The target is a lipid/polyisoprenoid-binding YceI-like domain from Flavobacteriales: MKNLVHLIALVFVTQLYAQEVSTSEKLPINTSKSDIKWSCDYSFYFNGHYGLVNFEEGYFTKTDGKISGGSFVIDLNTIRATDMEAEGNESLTKHLKDPDFFDVKRFPKATLVITDITYHDATHFEAKADMTIKGVTEPVKFQAELDFATKTMTTKFKIDRTRWGINYNSAIKDSAISDAVGFEVKLSL

The starting design is a 64-residue minibinder: MISEEELKKAIELIKKKAGDKFDGNFLVLDFITMAILFYDDGKYIYEFFYDKDKKTVAKNKKKR

Folding the sequences together gives this model.
């Protein structure tokens, strides 16, 4: 019985050793199966415009079996309006890339780096993140939902574009365009 | 602010593209490289995307 007790103690020690090594891994997203839909609205009218923009790359960080973080790069060269006829979409798309908005020639990428995650349950969490647009980094928060069957995360949130210096040159004090920019995001592994 | 001269150019292009009825009250959002001119006829809201560099206009029409 002494040899069995020593064997059990040895196995127990090696399991403690393995559990002391916290594992962290990066889970790259599948950019072709991931989507970003942007939207904006006019202040005087309920309808604005919407479209798409693509991830260039991104990953989640997974620690001890749970999503613990992530880092994402958005290719602003891919931004486009999609809710009009081709001529209107092309015109608005050009404007979004011009210095008035994203200034994509100078700032071709936006980034989002998750800084904190608070789980509400196994599939729902609040994320805090640093969002960098036009060289300006500002904190954001969003609610996220995981779907383990499809290996996706979804979120919907809004930002105040003026926090990143995205303004327009209008003399009208009450802007006809809302400062809020909406995002509907699906991240797929 | 969009200059009176540039606004006149934009309206001329709007009339050529969409018709002479667009000769009145526009709400104007002025940007560096473009302007958006809104025309509300009570039934539809028209958007005219004026490109200051190309001197072109794109039209979009929405139900009120």
């Amino acid at each position: 019985m002494k040899n069995l007790v020593h064997l059990i103690a040895l196995v127990f020690v090696t399991q403690l050793y393995a559990q002391e090594v916290s594992t962290s891994e990066k889970l790259p997203i599948n950019t072709s199966k991931s989507d970003i839909k942007w939207s904006c609205d006019y202040s005087f009218y309920f309808n604005g415009h919407y479209g798409l923009v693509n991830f260039e790359e991104g990953y989640f960080t997974k620690t001890d079996g749970k999503i613990s973080g992530g880092s994402f790069v958005i290719d602003l060269n891919t931004i486009r309006a999609t809710d009009m006829e081709a001529e209107g979409n092309e015109s608005l798309t050009k404007h979004l890339k011009d210095p008035d908005f994203f200034d994509v020639k100078r700032f071709p990428k936006a980034t989002l780096v998750i800084t904190d995650i608070t789980y509400h349950d196994a599939t729902h969490f609040e994320a805090k993140a640093d969002m960098t647009i036009k060289g300006v980094t500002e904190p954001v928060k969003f609610q996220a939902e995981l779907d383990f069957a499809t290996k996706t995360m979804t979120t919907k949130f809004k930002i105040d574009r003026t926090r990143w210096g995205i303004n327009y040159n209008s003399a009208i004090k009450d802007s006809a365009i809302s400062d809020a920019v909406g995002f509907e995001v699906k991240l797929s592994l | 602010m969009i200059s009176e001269e540039e606004l006149k150019k934009a309206i001329e292009l709007i009339k050529k593209k969409a018709g002479d009825k667009f000769d009145g009250n526009f709400l104007v959002l002025d940007f560096i490289t473009m302007a958006i001119l809104f025309y509300d006829d009570g039934k539809y809201i028209y958007e005219f995307f004026y490109d200051k560099d190309k001197k072109t206009v794109a039209k979009n029409k929405k139900k009120r």

The site includes an aromatic stretch of the target from Tyr42 to His49, a helical region running from near Met84 to His95 and on into a loop around Asp98, and a patch from Tyr168 to Ile177. The binder meets it mainly with four strands and a connecting loop. Binder Phe31 rests against target His95 and Tyr168, binder Glu47 hydrogen bonds to target Tyr42 and His49, and binder Asp51 forms a salt bridge with target Lys94.

All structures and binding effects here are computational predictions, with no experimental measurements behind them. Each variant is built on, and compared with, the best design so far, called the parent.

V57A is predicted to destabilize the complex severely, so the parent stays. Val57, on the binder's fourth strand, only grazes target Glu87, yet with alanine there the binder has no reliable placement. So faint a contact hardly explains the result. Valine branches at its beta carbon and suits strands better than alanine does, so the cost may lie in the binder's own fold.

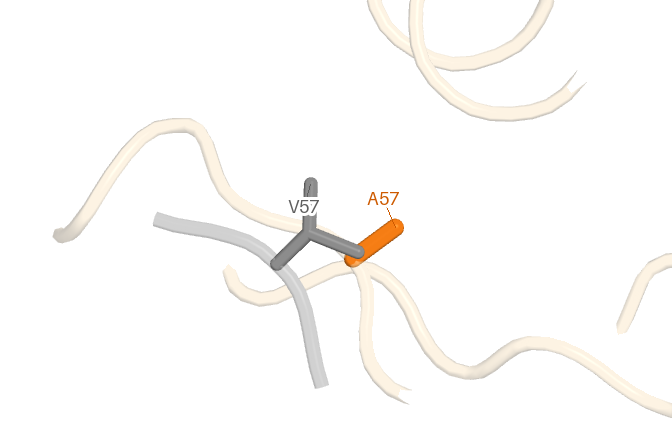
V57A, with no target residue near enough to draw; close-ups show the old side chain in gray, the new one in orange and target residues in blue. Here and below, any dashes link polar atoms that lie close in one sampled model; only those that persist from model to model count as bonds in the text.

K43D+K59Y is computed to be favorable and becomes the parent. Loop position 43 has no lasting contact with the target before or after, and position 59, on the fourth strand, gives up a faint touch with target Glu87. Elsewhere, binder Asp30 gains a backbone hydrogen bond to target Lys173, and binder Phe31 now leans on that same lysine. The benefit seems indirect and cannot be assigned to either mutation.

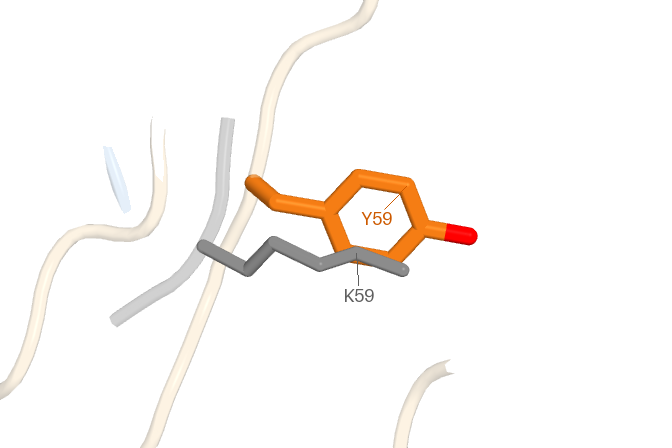
K59Y, with no target residue within drawing range.

I32V+F49D is predicted to be strongly destabilizing and is dropped. In the parent, the binder's loop residue Ile32 lies against target Asp98, Pro99 and Asp100, while Phe49, on the third strand, nestles among target His49, Met84, Gly88, Ser91 and Leu92. The variant has no dependable binding pose. Replacing a well-packed ring with a short, charged side chain that prefers water is a plausible cause, although the two mutations act together here.

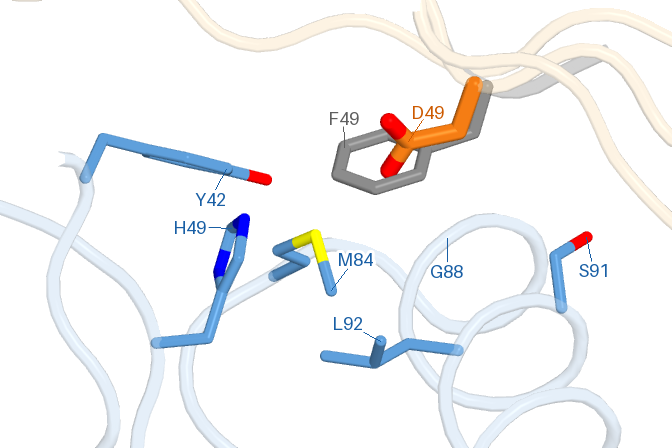
F49D among target Tyr42, His49, Met84, Gly88, Ser91 and Leu92.

With V57Y+N60T, the computed effect is highly unfavorable, and the parent is kept. Both positions lie on the fourth strand, where Val57 skims target Glu87 and Asn60 sits against target Met84. The variant cannot be placed with confidence, so there are no new contacts to read. Tyrosine's bulk may disturb the strand, but threonine could also be responsible.

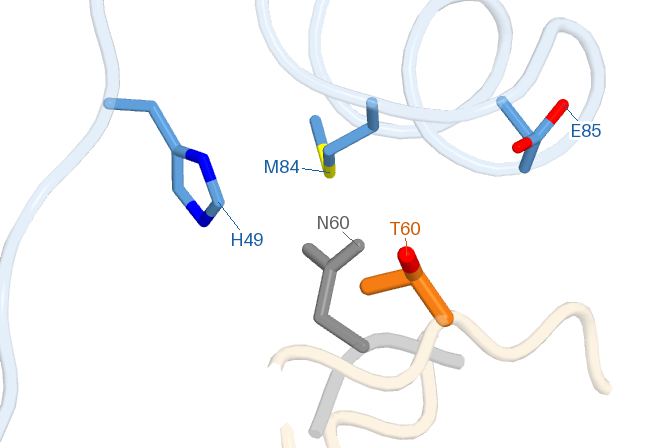
N60T near target His49, Met84 and Glu85.

L29I leaves predicted stability about the same and is not adopted. Leu29, on the first strand, touches target Lys173, Ala176 and Ile177. Isoleucine keeps the latter two and trades Lys173 for Tyr42 and Tyr168. Binder Asp30 and Phe31 also let go of Lys173, while binder Thr33 gains hydrogen bonds to target Asp100. These exchanges appear to balance, with either hydrophobic isomer suiting the patch.

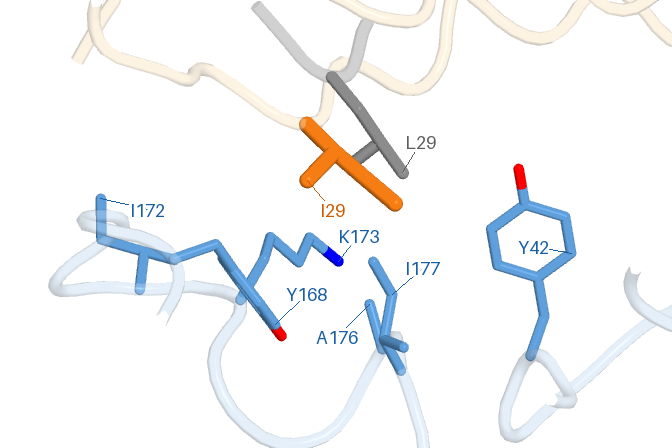
L29I beside target Tyr42, Tyr168, Lys173, Ala176 and Ile177.

L29R, at the same position, is predicted to destabilize the complex, so leucine stays. Arginine keeps Ile177 and reaches target Tyr168 and Ser170, but loses Lys173 and Ala176 and brings its positive charge close to target Arg161. The binder shifts, its Asp30 and Phe31 leave Lys173, and its Phe38 leaves target Phe44. Charge repulsion and a poorer hydrophobic fit probably outweigh a new backbone hydrogen bond between binder Thr33 and target Asp100.

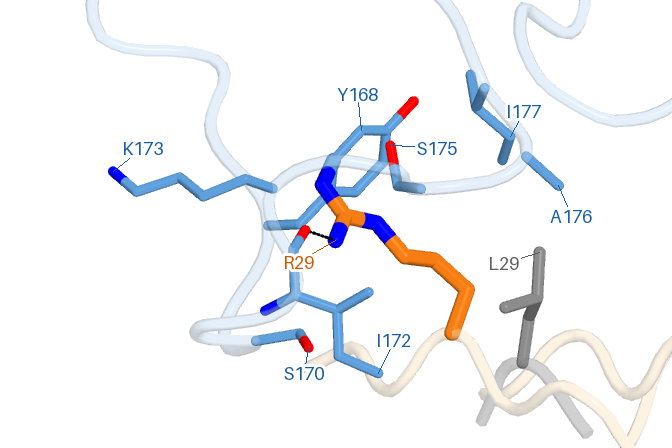
L29R with target Tyr168, Ser170, Lys173, Ala176 and Ile177.

M34F+N60L is computed to be unfavorable and is set aside. Each new side chain keeps its predecessor's partners: target Ser91 and His95 for position 34 on the second strand, and target Met84 for position 60. Binder Leu29 and Lys62 pick up contacts, but Thr33 loses a hydrogen bond to target Asp98 and Phe49 loses touch with target Ser91. The extra hydrophobic bulk may nudge nearby residues out of place.

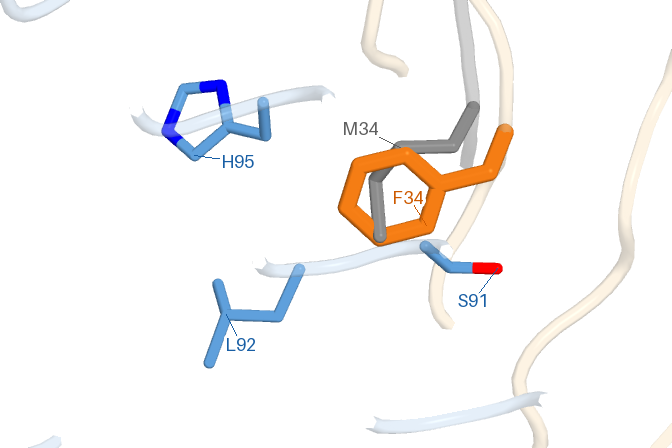
M34F next to target Ser91, Leu92 and His95.

T33S is predicted to stabilize the complex and is carried forward. In the binder's loop, Thr33 hydrogen bonds to target Asp98 through both backbone and side chain. Serine preserves both bonds and adds contact with target Lys94. It offers the same hydroxyl without threonine's methyl group, which may let the loop settle more comfortably against the target.

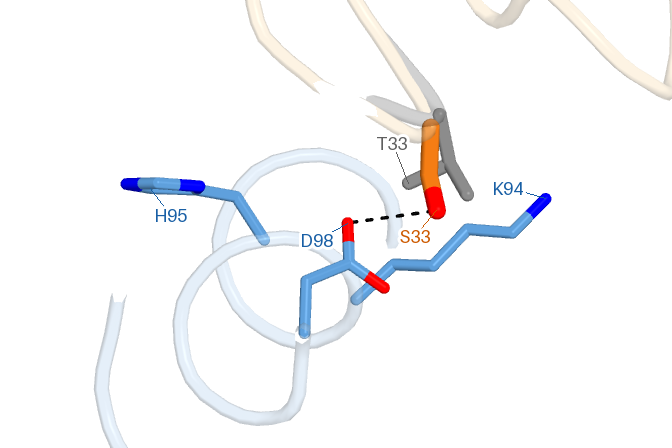
T33S alongside target Lys94, His95 and Asp98.

D23E makes no appreciable difference to the predicted stability, and the parent stands. Neither aspartate nor the longer glutamate keeps up any contact with the target from this binder loop. A swap that preserves charge away from the interface has little to act on.

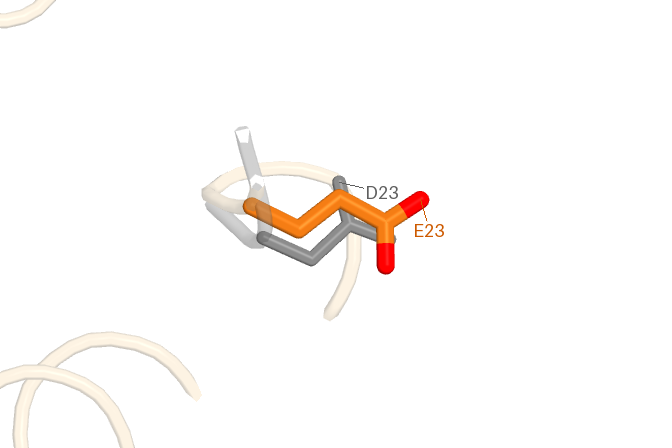
D23E, with no target residue close enough to show.

For I32V+F38W, the computed effect is unfavorable, and neither mutation is kept. Valine at position 32 retains target Asp100 and adds a backbone hydrogen bond to it, but no longer reaches Asp98 or Pro99. On the second strand, tryptophan keeps Phe38's contact with target Tyr42 and exchanges Phe44 for Phe46. Either the reduced coverage or the larger ring could be costly. Since this variant still has a defined pose, Phe49 looks the likelier source of the earlier I32V+F49D collapse.

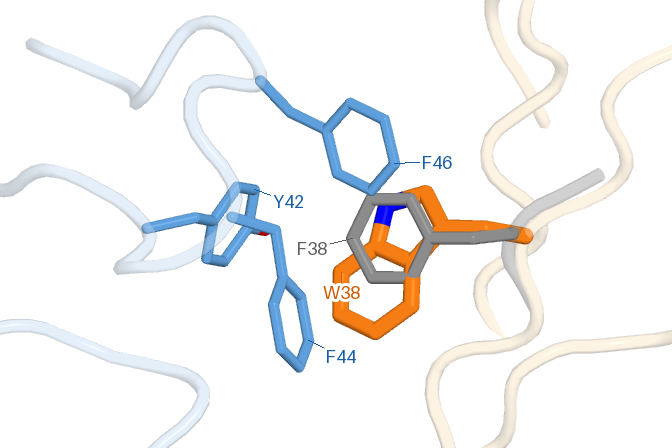
F38W against target Tyr42, Phe44 and Phe46.

A10V+A58V is computed to be favorable, making it the new parent. Position 10, in the binder's helix, has no steady target contact with either residue. Position 58, on the fourth strand, rests on target Glu87 as alanine and as valine. Nearby, binder Asp51 gains a hydrogen bond to target Ser91 and binder Thr56 gains one to Glu87, while Phe49 loses its Ser91 contact. Valine might brace the strand, though the helix mutation could contribute too.

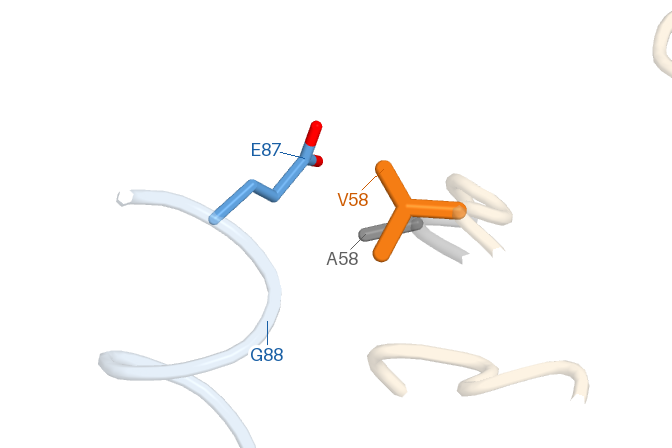
A58V facing target Glu87 and Gly88.

V57I is predicted to be essentially neutral, so valine remains. In this parent, neither side chain holds a contact with the target, and new contacts at binder Ile32 and Ser33 bring no clear benefit. Isoleucine shares valine's beta branching, which alanine and tyrosine lack. That fits the idea that position 57 supports the strand itself, though tyrosine was never tried alone.

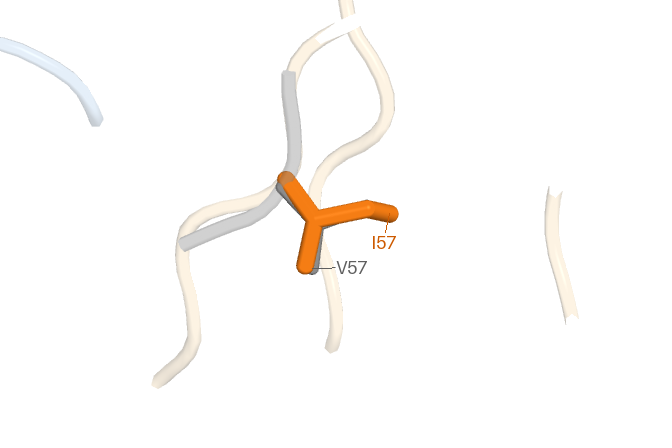
V57I, with no target residue near enough to appear.

The prediction for L27F is a more stable complex, and it takes over as parent. Leu27, on the first strand, touches target Phe44, whereas phenylalanine lies against Ile172 and Ala176. Binder Lys62 gains a hydrogen bond to target Asn47, while binder Ile45 and Asn60 lose their contacts with target Tyr45 and Met84, respectively. The broad ring probably covers its new nonpolar partners well enough to help offset those losses.

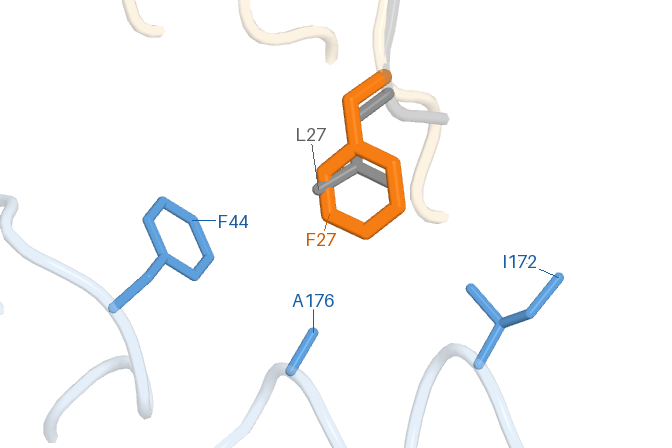
L27F with target Phe44, Ile172 and Ala176.

I36V has little computed effect on stability and is not retained. Ile36, on the second strand, presses against target Tyr42, which the shorter valine only brushes. That contact apparently contributes little, and both residues are well suited to a strand.

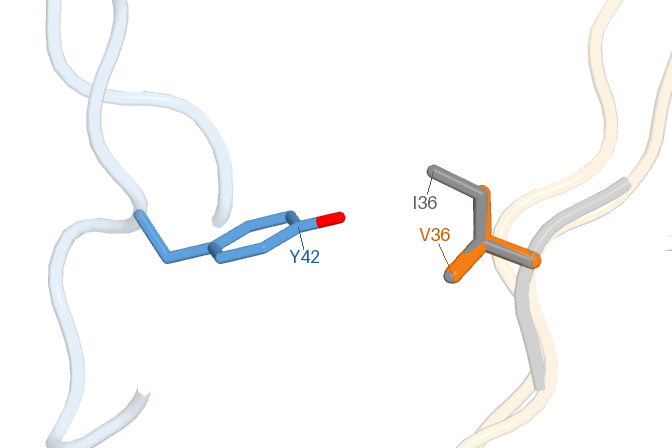
I36V beside target Tyr42.

S33P+E47I is predicted to destabilize the complex sharply, leaving the parent in place. Ser33 had hydrogen bonded to target Asp98. Glu47, on the third strand, had hydrogen bonded to target Tyr42 and His49 while lying against Tyr42 and Phe46. No credible pose emerges for the variant. Proline has neither a hydroxyl nor a backbone NH, and isoleucine cannot replace a carboxylate, so two polar anchors are removed at once and their separate costs are unknown.

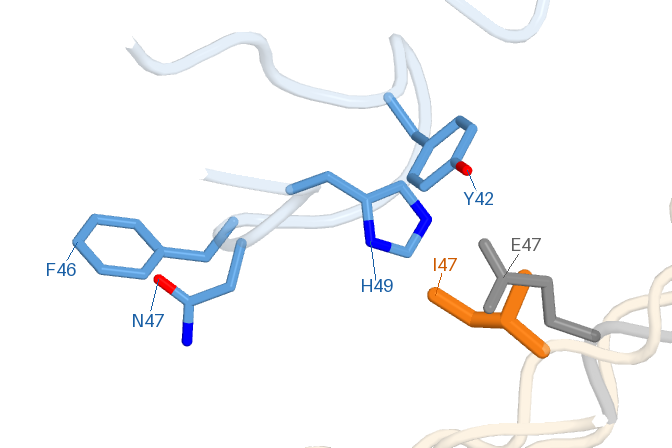
E47I among target Tyr42, Phe46, Asn47 and His49.

L29M+I45V is computed to be unfavorable and is not taken up. Methionine at position 29 keeps target Lys173 and Ile177 but exchanges Ala176 for Tyr42. Position 45, on the third strand, touches target Phe46 with either side chain. Methionine's flexibility or valine's smaller surface could loosen the fit, but the contacts do not settle which.

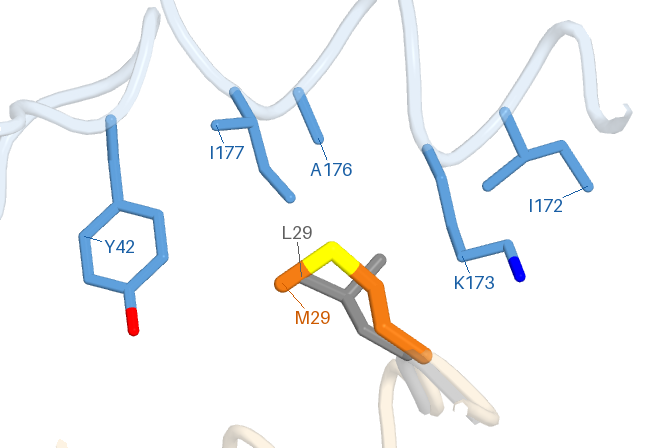
L29M near target Tyr42, Lys173, Ala176 and Ile177.

The best design overall carries A10V+L27F+T33S+K43D+A58V+K59Y. It is predicted to form a far more stable complex than the starting design, with a confidently modelled interface.

Its sequence is: MISEEELKKVIELIKKKAGDKFDGNFFVLDFISMAILFYDDGDYIYEFFYDKDKKTVVYNKKKR

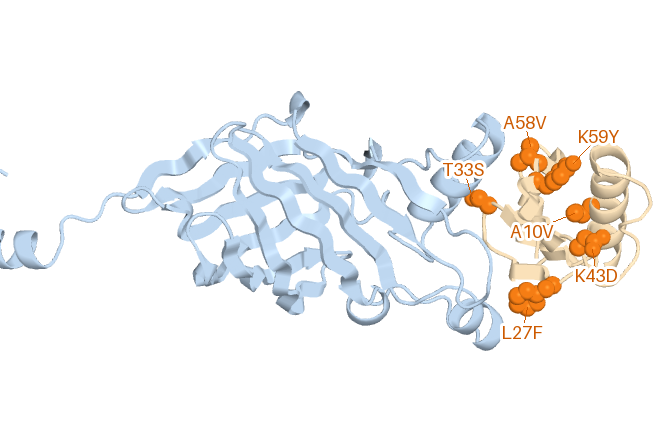
The final complex, with the target in pale blue, the binder in pale orange and side chains that differ from the start as orange spheres.

For this target, the predictions favor a sheet of hydrophobic side chains held in place by specific polar contacts. The target's patch from Tyr168 to Ile177 is best served by phenylalanine at binder position 27 and leucine or isoleucine at 29, with Phe31 spanning from there to target His95. Binder Phe38 and Ile45 meet the target's aromatic stretch, and Phe49 sits against target His49, Met84 and Gly88. Binder Ile32 and Met34 add packing, while position 36 accepts isoleucine or valine.

On the polar side, the predictions favor a small hydroxyl at binder position 33 for target Asp98, and keeping Glu47 for target Tyr42 and His49. In the final model, binder Asp51 and Asp53 pair with target Lys94, and binder Lys54 with target Glu90, though none was varied. The fourth strand does best with a beta-branched residue at 57, and valine at 58 belongs to a favorable pair.

The predictions argue against positive charge at 29 and alanine at 57. On the less certain evidence of paired mutations, they also discourage charge at 49, loss of hydrogen bonding at 33 and 47, and larger rings at 34 and 38.